# A nanobody against a PBECR4 domain-containing protein

The surface covered by this nanobody consists of two helical stretches, their neighboring loops and the N-terminus of a PBECR4 domain-containing protein from Staphylococcaceae. All structures and binding outcomes here were computed, and none was tested experimentally.

Target: MNKYYIINSLNEIDLQMVVNDYLESFTKERLLIHTTYEKLKEFEIRFSKRDIHHLLGFHKVINKNNHATKTLQSILEGNLTIKEMRKHPNFGEIKNRLLNYNFLHKCFIDKKIKLCVIPKEKNKNPQKLEVVFIDHHNDIRMLLGLKMDCSKKYYVPATMYQMNDSSVYNRTKRTNITSIEWKPY

Starting nanobody: EVQLVESGGGLVQAGDSLRLSCTASGRTFSIILMAWFRQAPGKEREFVSVINWYTGKSDYADSVRGRFSISADSAKNTVYLQMNSLKPEDTAVYYCAVNTKPTKNLLRRPEDYDHWGQGTQVTVSS

Structure prediction before any mutation:
Amino acid sequence: MNKYYIINSLNEIDLQMVVNDYLESFTKERLLIHTTYEKLKEFEIRFSKRDIHHLLGFHKVINKNNHATKTLQSILEGNLTIKEMRKHPNFGEIKNRLLNYNFLHKCFIDKKIKLCVIPKEKNKNPQKLEVVFIDHHNDIRMLLGLKMDCSKKYYVPATMYQMNDSSVYNRTKRTNITSIEWKPY
Amino acid sequence: EVQLVESGGGLVQAGDSLRLSCTASGRTFSIILMAWFRQAPGKEREFVSVINWYTGKSDYADSVRGRFSISADSAKNTVYLQMNSLKPEDTAVYYCAVNTKPTKNLLRRPEDYDHWGQGTQVTVSS
Repeated sequence: MNKYYIINSLNEIDLQMVVNDYLESFTKERLLIHTTYEKLKEFEIRFSKRDIHHLLGFHKVINKNNHATKTLQSILEGNLTIKEMRKHPNFGEIKNRLLNYNFLHKCFIDKKIKLCVIPKEKNKNPQKLEVVFIDHHNDIRMLLGLKMDCSKKYYVPATMYQMNDSSVYNRTKRTNITSIEWKPY
Repeated sequence: EVQLVESGGGLVQAGDSLRLSCTASGRTFSIILMAWFRQAPGKEREFVSVINWYTGKSDYADSVRGRFSISADSAKNTVYLQMNSLKPEDTAVYYCAVNTKPTKNLLRRPEDYDHWGQGTQVTVSS
């Protein structure tokens, strides 16, 4: 029973379906997270319509003069497909992000993420991420990193990628997640 | 998979307005296009209007252009058909339909649509 779009292989990826699914699954409500960390007992995540562009690395394989909004519009209209994207010489840099898109669903739709990292020291946080989710997905380790929005009221998704064994985040203390709740705007 | 429920039909007089609603449920992430078709007794199903679910790009049959307006509210999983200046020839069962297959075109044929509602009757008396 698939309540969201499942990616099983690169050849089956439909970008129109990926972006439709992202908008349906993540952008209609806000996400409220509770943790055991005294200094961040509760925080909110907001997924914007354009966030999927950088999370999947589309900026690496699309004309650098195009805005995220125009690229996503082309995908939603069916004018930009995986076939065109695969022709770009940099496609290999985003392949694993596309194949593991469903890491987002594992974390926040299926609510299977139990731990997060809240980095405290600047010299141990080279990407300057404020909250990090790390877990296995498809036998690889995936990372989703958050940054505070400029409003200082909520967090936004900043990066998602396959994590290597040398990452400093492997050694950073974990915090328990106690609840994951979707709330209306 | 995708279930569609139409509402808002009824009996009205020529020149009146009516607003139809179609609410989607189930695997709504798969919806690319939503369309209205209509069918009068003894006739084939006829295209009325289509909208791309997330972009809002739309198109109309010539017979309704300028009188009917389609819109989508993705937050409510609902598409609307505002029907103004109704005529007796608009009398039909109106069907909501969705296309869940990737496309770059606004599709107008009934066979392009893979899920259908049960229909709502619109009757326009003179």

Numbering is sequential along each chain, not by an antibody scheme. At the start, CDR1 lay across the target's N-terminus and its helix from Gln16 to Glu24, while CDR2 reached from that helix to Gln73 and Leu76. CDR3 met target Asp14, Gln16 and Gly78, and the framework hydrogen-bonded to target Lys28.

Every mutation was in the nanobody. Each trial was compared with the parent sequence, the best design up to that point.

## The face around Met17 and Asn20

The first trial, S30Y/T100V, replaced two small residues that only grazed target Met17. It ranked worse. Tyr30 packed on Met17, Val100 stayed marginal, and binder Arg27 gained packing on target Asn2. The added contacts did not explain the loss.

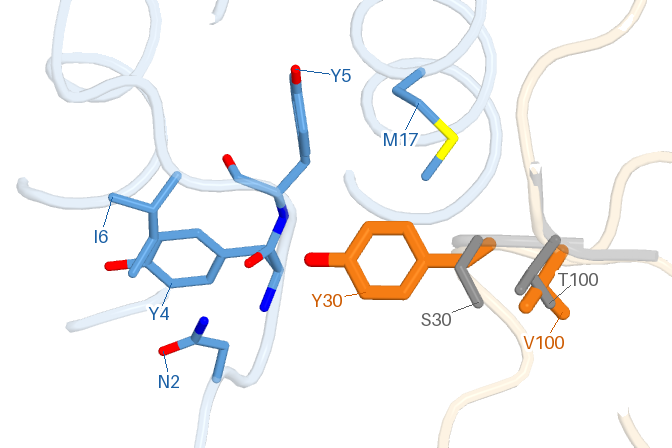
S30Y/T100V near target Tyr4, Tyr5 and Met17, with old side chains gray, new ones orange and target residues blue. In every panel, a dashed line is a polar contact in that particular model; the discussion ignores those that don't recur across predictions.

F29Y/K104M changed Phe29, which lay against target Lys3, Tyr4, Tyr5, Met17, Asp21 and Glu24, and Lys104, which rested on target Gly78. The predicted loss was large, and no reliable complex emerged. The ring's site may have had no room for a hydroxyl, although removing the lysine could also have mattered.

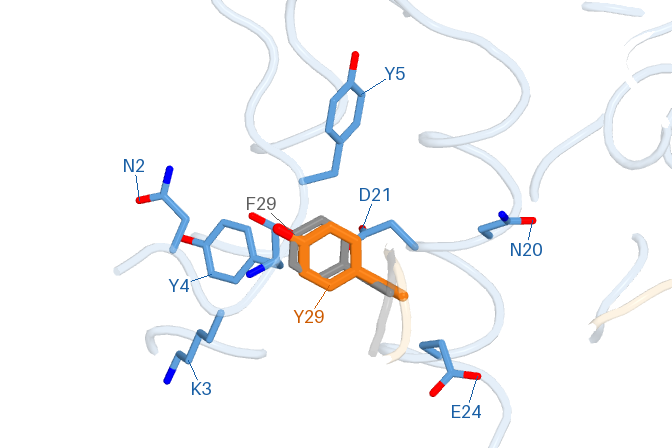
F29Y with target Lys3, Tyr4, Tyr5, Asp21 and Glu24.

In I32Y/T103V, both original residues touched target Gln16, Ile32 by packing and Thr103 through a backbone hydrogen bond. The predicted effect was negative. Tyr32 packed on Gln16 and Met17 and hydrogen-bonded to target Asp14, while Val103 kept the backbone bond. Binder Tyr54 gained packing on target Glu24, but Pro102 lost Asp14, so the larger ring may have crowded CDR3.

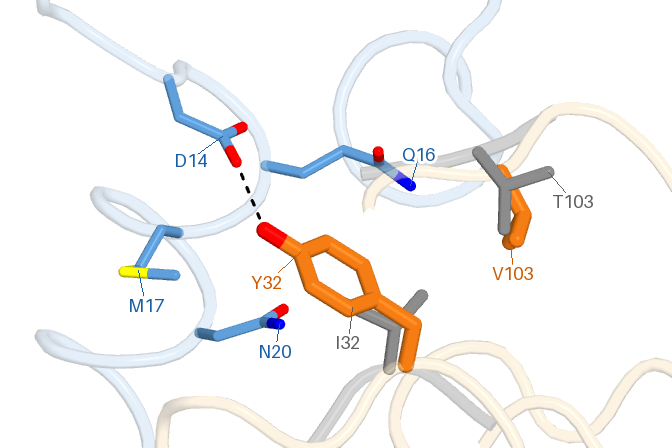
I32Y/T103V beside target Asp14, Gln16 and Met17.

T100Q/T103V again altered the threonines that skimmed target Met17 and bonded to Gln16. By the model, this variant was less likely to bind. The contacts were unchanged and offered no explanation, though either threonine might have helped shape CDR3.

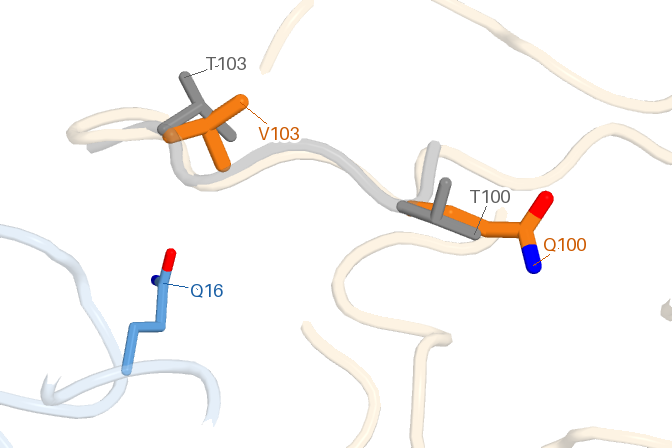
T100Q/T103V with target Gln16.

T28S/I32Y combined a change at Thr28, hydrogen-bonded to target Glu24, with another replacement of Ile32 on Gln16. It ranked far worse, and the model could not place the nanobody with confidence. Serine retains a hydroxyl, so the lost methyl group or the tyrosine's bulk were plausible causes.

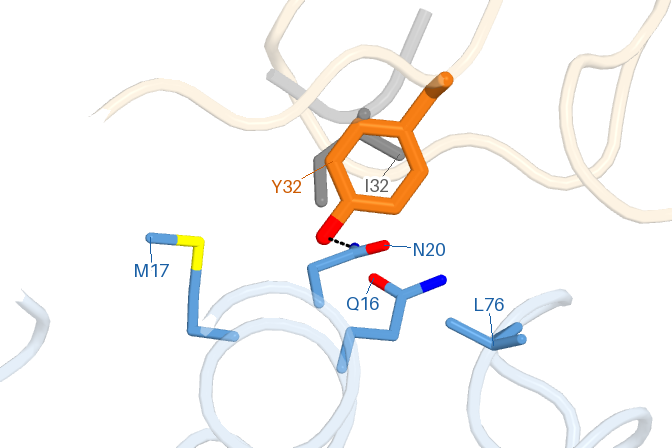
I32Y among target Gln16, Met17, Asn20 and Leu76.

F29D/S30I altered Phe29, spread between the target's N-terminus and helix, and Ser30, at the fringe of Met17. The predicted effect was strongly negative, with no dependable pose. Aspartate would remove the aromatic surface and put negative charge near target Asp21 and Glu24, a likely problem whatever Ile30 contributed.

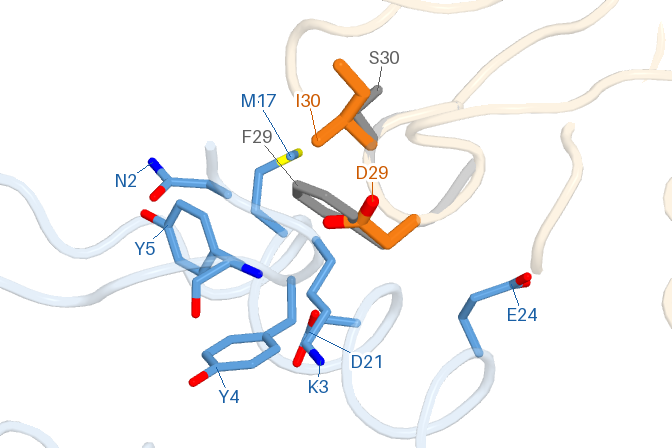
F29D/S30I laid onto the earlier design's pose, with target Tyr4, Tyr5, Met17, Asp21 and Glu24.

S30K/P102S changed the same lightly engaged serine and the proline packed on target Asp14. This brought a large predicted gain and became the parent sequence. Lys30 packed on Met17, and Ser102 hydrogen-bonded to Asp14. Lysine's flexible chain could suit the methionine, and its charge the nearby acidic residues, but this trial could not apportion the credit.

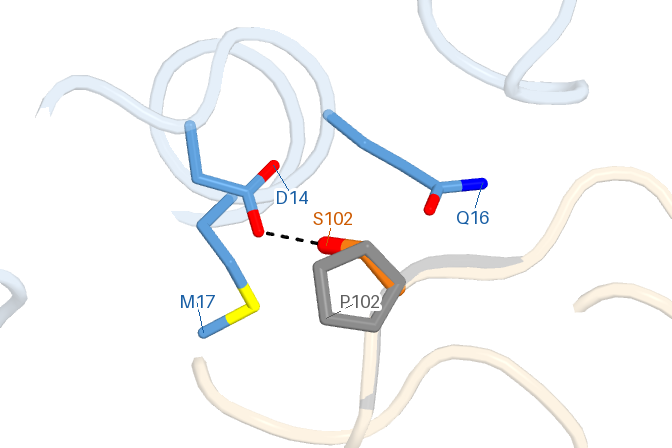
P102S beside target Asp14, Gln16 and Met17.

F29L/Y54R replaced two aromatics. Phe29 lay on target Lys3, Tyr4, Tyr5, Met17 and Glu24, while Tyr54 packed on Asn20, Leu23, Glu24 and Leu76 and hydrogen-bonded to Glu24's side chain and backbone. The variant ranked far worse and had no trustworthy placement. Losing both rings probably removed too much close packing.

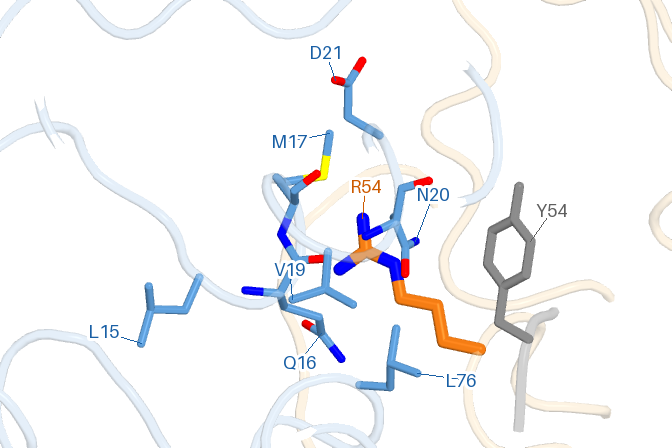
Y54R laid onto the earlier design's pose, with target Gln16, Asn20, Asp21 and Leu76.

## CDR2 at Leu76 and Glu77

N52R lengthened an asparagine that hydrogen-bonded to the backbone of target Leu76. The predicted effect was positive, and Arg52 was carried forward. It kept that bond and packed on target Glu77. Binder Thr55 shifted from Gln73 to Glu77, and Ser102 added a hydrogen bond to Gln16. Arginine's reach probably helped, and perhaps its charge, although no salt bridge was modelled.

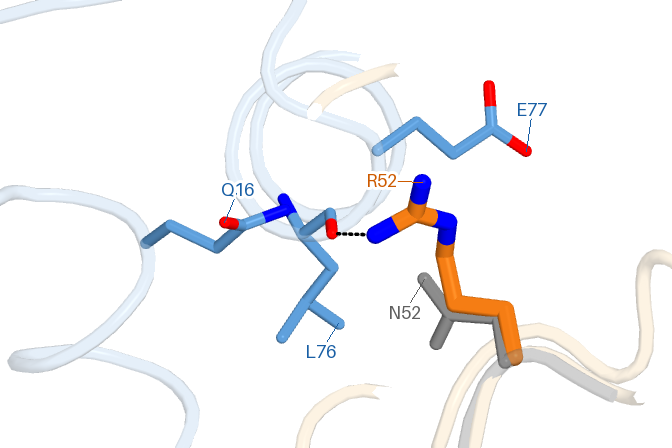
N52R with target Gln16, Leu76 and Glu77.

R52H then replaced that arginine, with its Leu76 bond and Glu77 packing. It ranked worse. His52 kept the bond but packed on Leu76 instead, and Thr55 returned from Glu77 to Gln73. Like asparagine, histidine seemed too short to engage Glu77.

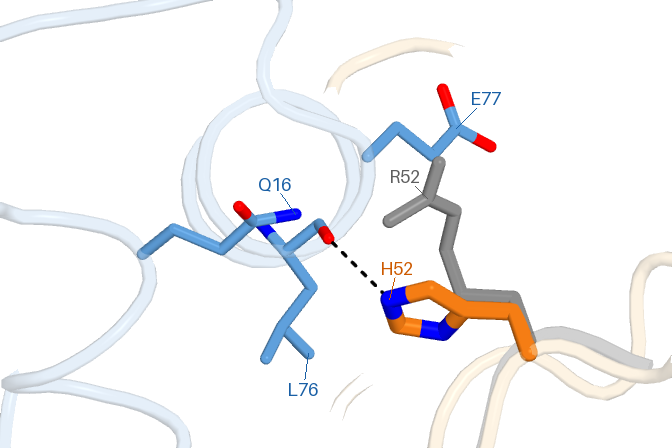
R52H with target Gln16, Leu76 and Glu77.

## The Gln16 edge and the N-terminus

I31M/T103L changed residues whose backbones hydrogen-bonded to target Asn20 and Gln16, respectively. The result was a predicted loss. Both bonds survived, and Leu103 added packing on target Gly78, so the contacts left the cause unclear. The original beta-branched residues may have held the loops better.

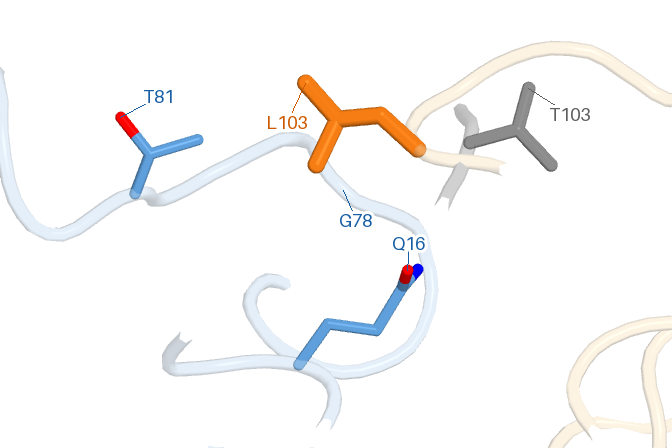
T103L near target Gln16, Gly78 and Thr81.

S102P restored proline where serine had hydrogen-bonded to target Asp14 and Gln16 and packed on Gln16. The ranking was about the same, and the parent sequence kept serine. Pro102 packed on Asp14 and Met17, apparently an even trade. This pointed to Lys30 as the likelier source of the S30K/P102S gain, though Arg52 had arrived in between.

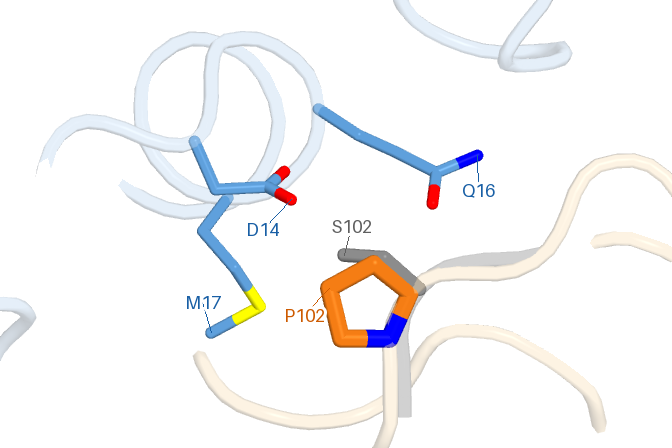
S102P beside target Asp14, Gln16 and Met17.

R27H replaced an arginine that packed on target Met1 and hydrogen-bonded to the backbone of Asn2. The predicted effect was neutral, and the mutation was not adopted. His27 preserved both contacts, suggesting that a full positive charge was unnecessary here.

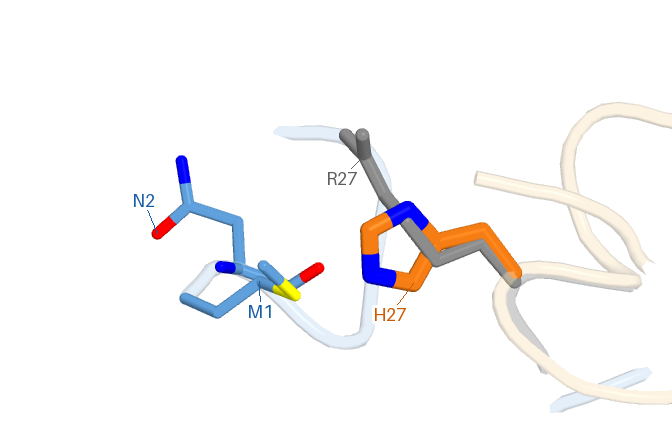
R27H with target Met1 and Asn2.

R27Y put a larger ring in place of that arginine on Met1 and Asn2. Again the ranking hardly moved, and Arg27 stayed. Tyr27 lost the hydrogen bond but packed on target Met1 and Lys3, so this edge appeared to accept several kinds of contact.

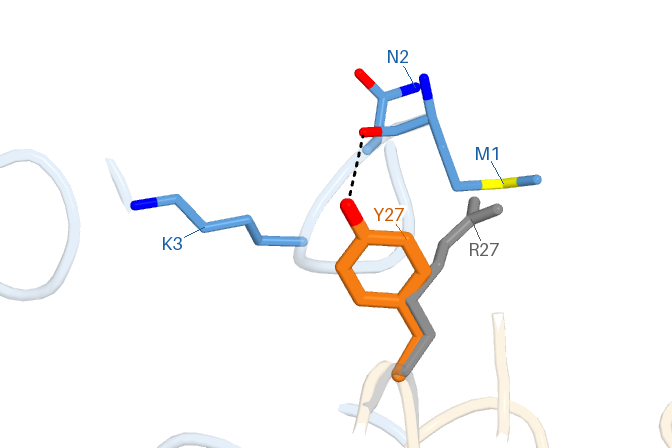
R27Y with target Met1, Asn2 and Lys3.

## Around Glu24 and the flanking loops

In Y54V/T103V, the tyrosine had packed on target Asn20, Leu23 and Leu76 and hydrogen-bonded to Glu24, and the threonine's backbone had bonded to Gln16. By the model, the variant was much less likely to bind. Val54 retained only the two leucines, binder Thr55 lost Glu77, and Val103 kept its bond. The missing ring and hydroxyl were the likeliest cause, although T103V had accompanied other losses too.

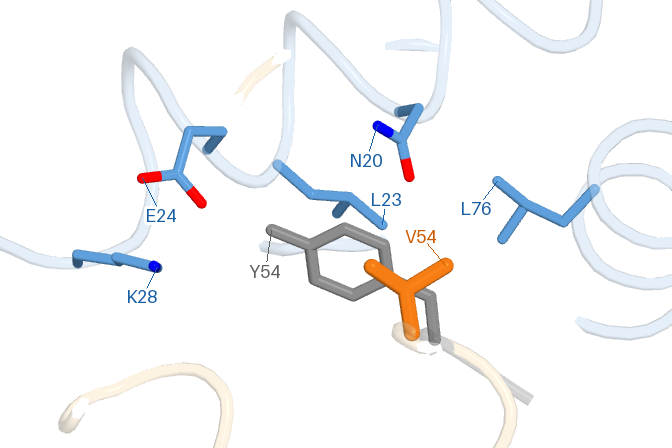
Y54V among target Asn20, Leu23, Glu24 and Leu76.

F29M/S102K changed Phe29, then packed on target Lys3, Tyr4, Tyr5, Asp21 and Glu24 with a backbone bond to Asn20, and Ser102, bonded to Asp14 and Gln16. A large predicted loss followed. Met29 only brushed Glu24, and binder Arg27 and Thr28 lost their hydrogen bonds, with Arg27 also leaving Met1. Lys102 formed a salt bridge with Asp14 and packed on Met17, while binder Thr28, Lys30 and Tyr54 found target Lys3, Tyr4 and Lys28, respectively. CDR1 seemed to have slipped without its ring, and the new contacts did not compensate.

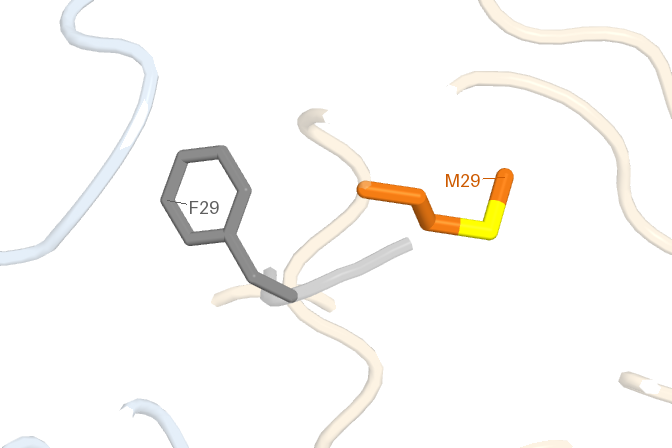
F29M, with the old binder laid onto the new pose and no target residue near enough to draw.

W53R/S102P replaced a tryptophan that scarcely reached target Glu24 and the serine bonded to Asp14 and Gln16. It ranked better, and both mutations were kept. Arg53 formed a salt bridge with Glu24, despite lying near the like charge of target Lys28, and Pro102 packed on Asp14 and Met17. Binder Thr55 regained Gln73, while Tyr54 lost its Asn20 packing and its bond to Glu24's backbone. Since S102P alone had been neutral, the salt bridge probably supplied the gain.

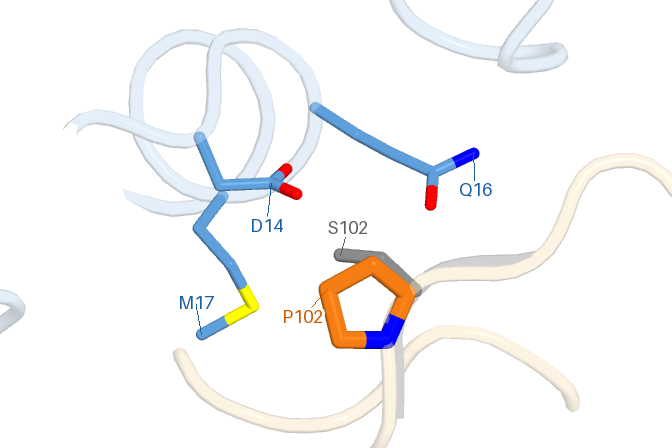
S102P beside target Asp14, Gln16 and Met17.

## The whole interface

The best design carried S30K/N52R/W53R, with proline back at position 102. It ranked far better than the start, and its interface was predicted with confidence.

Final nanobody: EVQLVESGGGLVQAGDSLRLSCTASGRTFKIILMAWFRQAPGKEREFVSVIRRYTGKSDYADSVRGRFSISADSAKNTVYLQMNSLKPEDTAVYYCAVNTKPTKNLLRRPEDYDHWGQGTQVTVSS

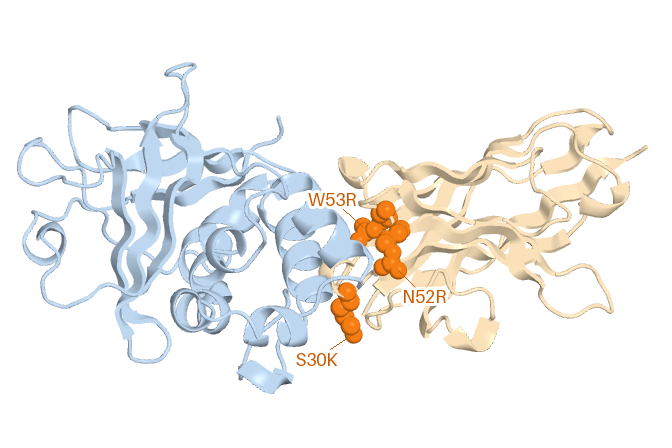
The final complex, with the target pale blue, the binder pale orange and side chains differing from the start as orange spheres.

The predictions favored two aromatic anchors on the binder: Phe29 against the target's N-terminal loop and Asp21, and Tyr54 across Leu23, Glu24 and Leu76. Every variant replacing either fared far worse, though each carried a second mutation. Around them, the model preferred long basic side chains, with Arg52 reaching target Glu77, Arg53 pairing with Glu24, and probably lysine at position 30 near Met17.

Binder Thr28 supplied a hydrogen bond to Glu24, and the backbones of Ile31 and Thr103 held Asn20 and Gln16. Positions 27 and 102 were more forgiving, accepting arginine, histidine or tyrosine, and serine or proline, respectively. The predictions argued against shortening Arg52 and, from paired mutations only, against tyrosine at 30 or 32 and hydrophobic replacements for Thr103. Extra contacts alone did not reliably improve predicted binding.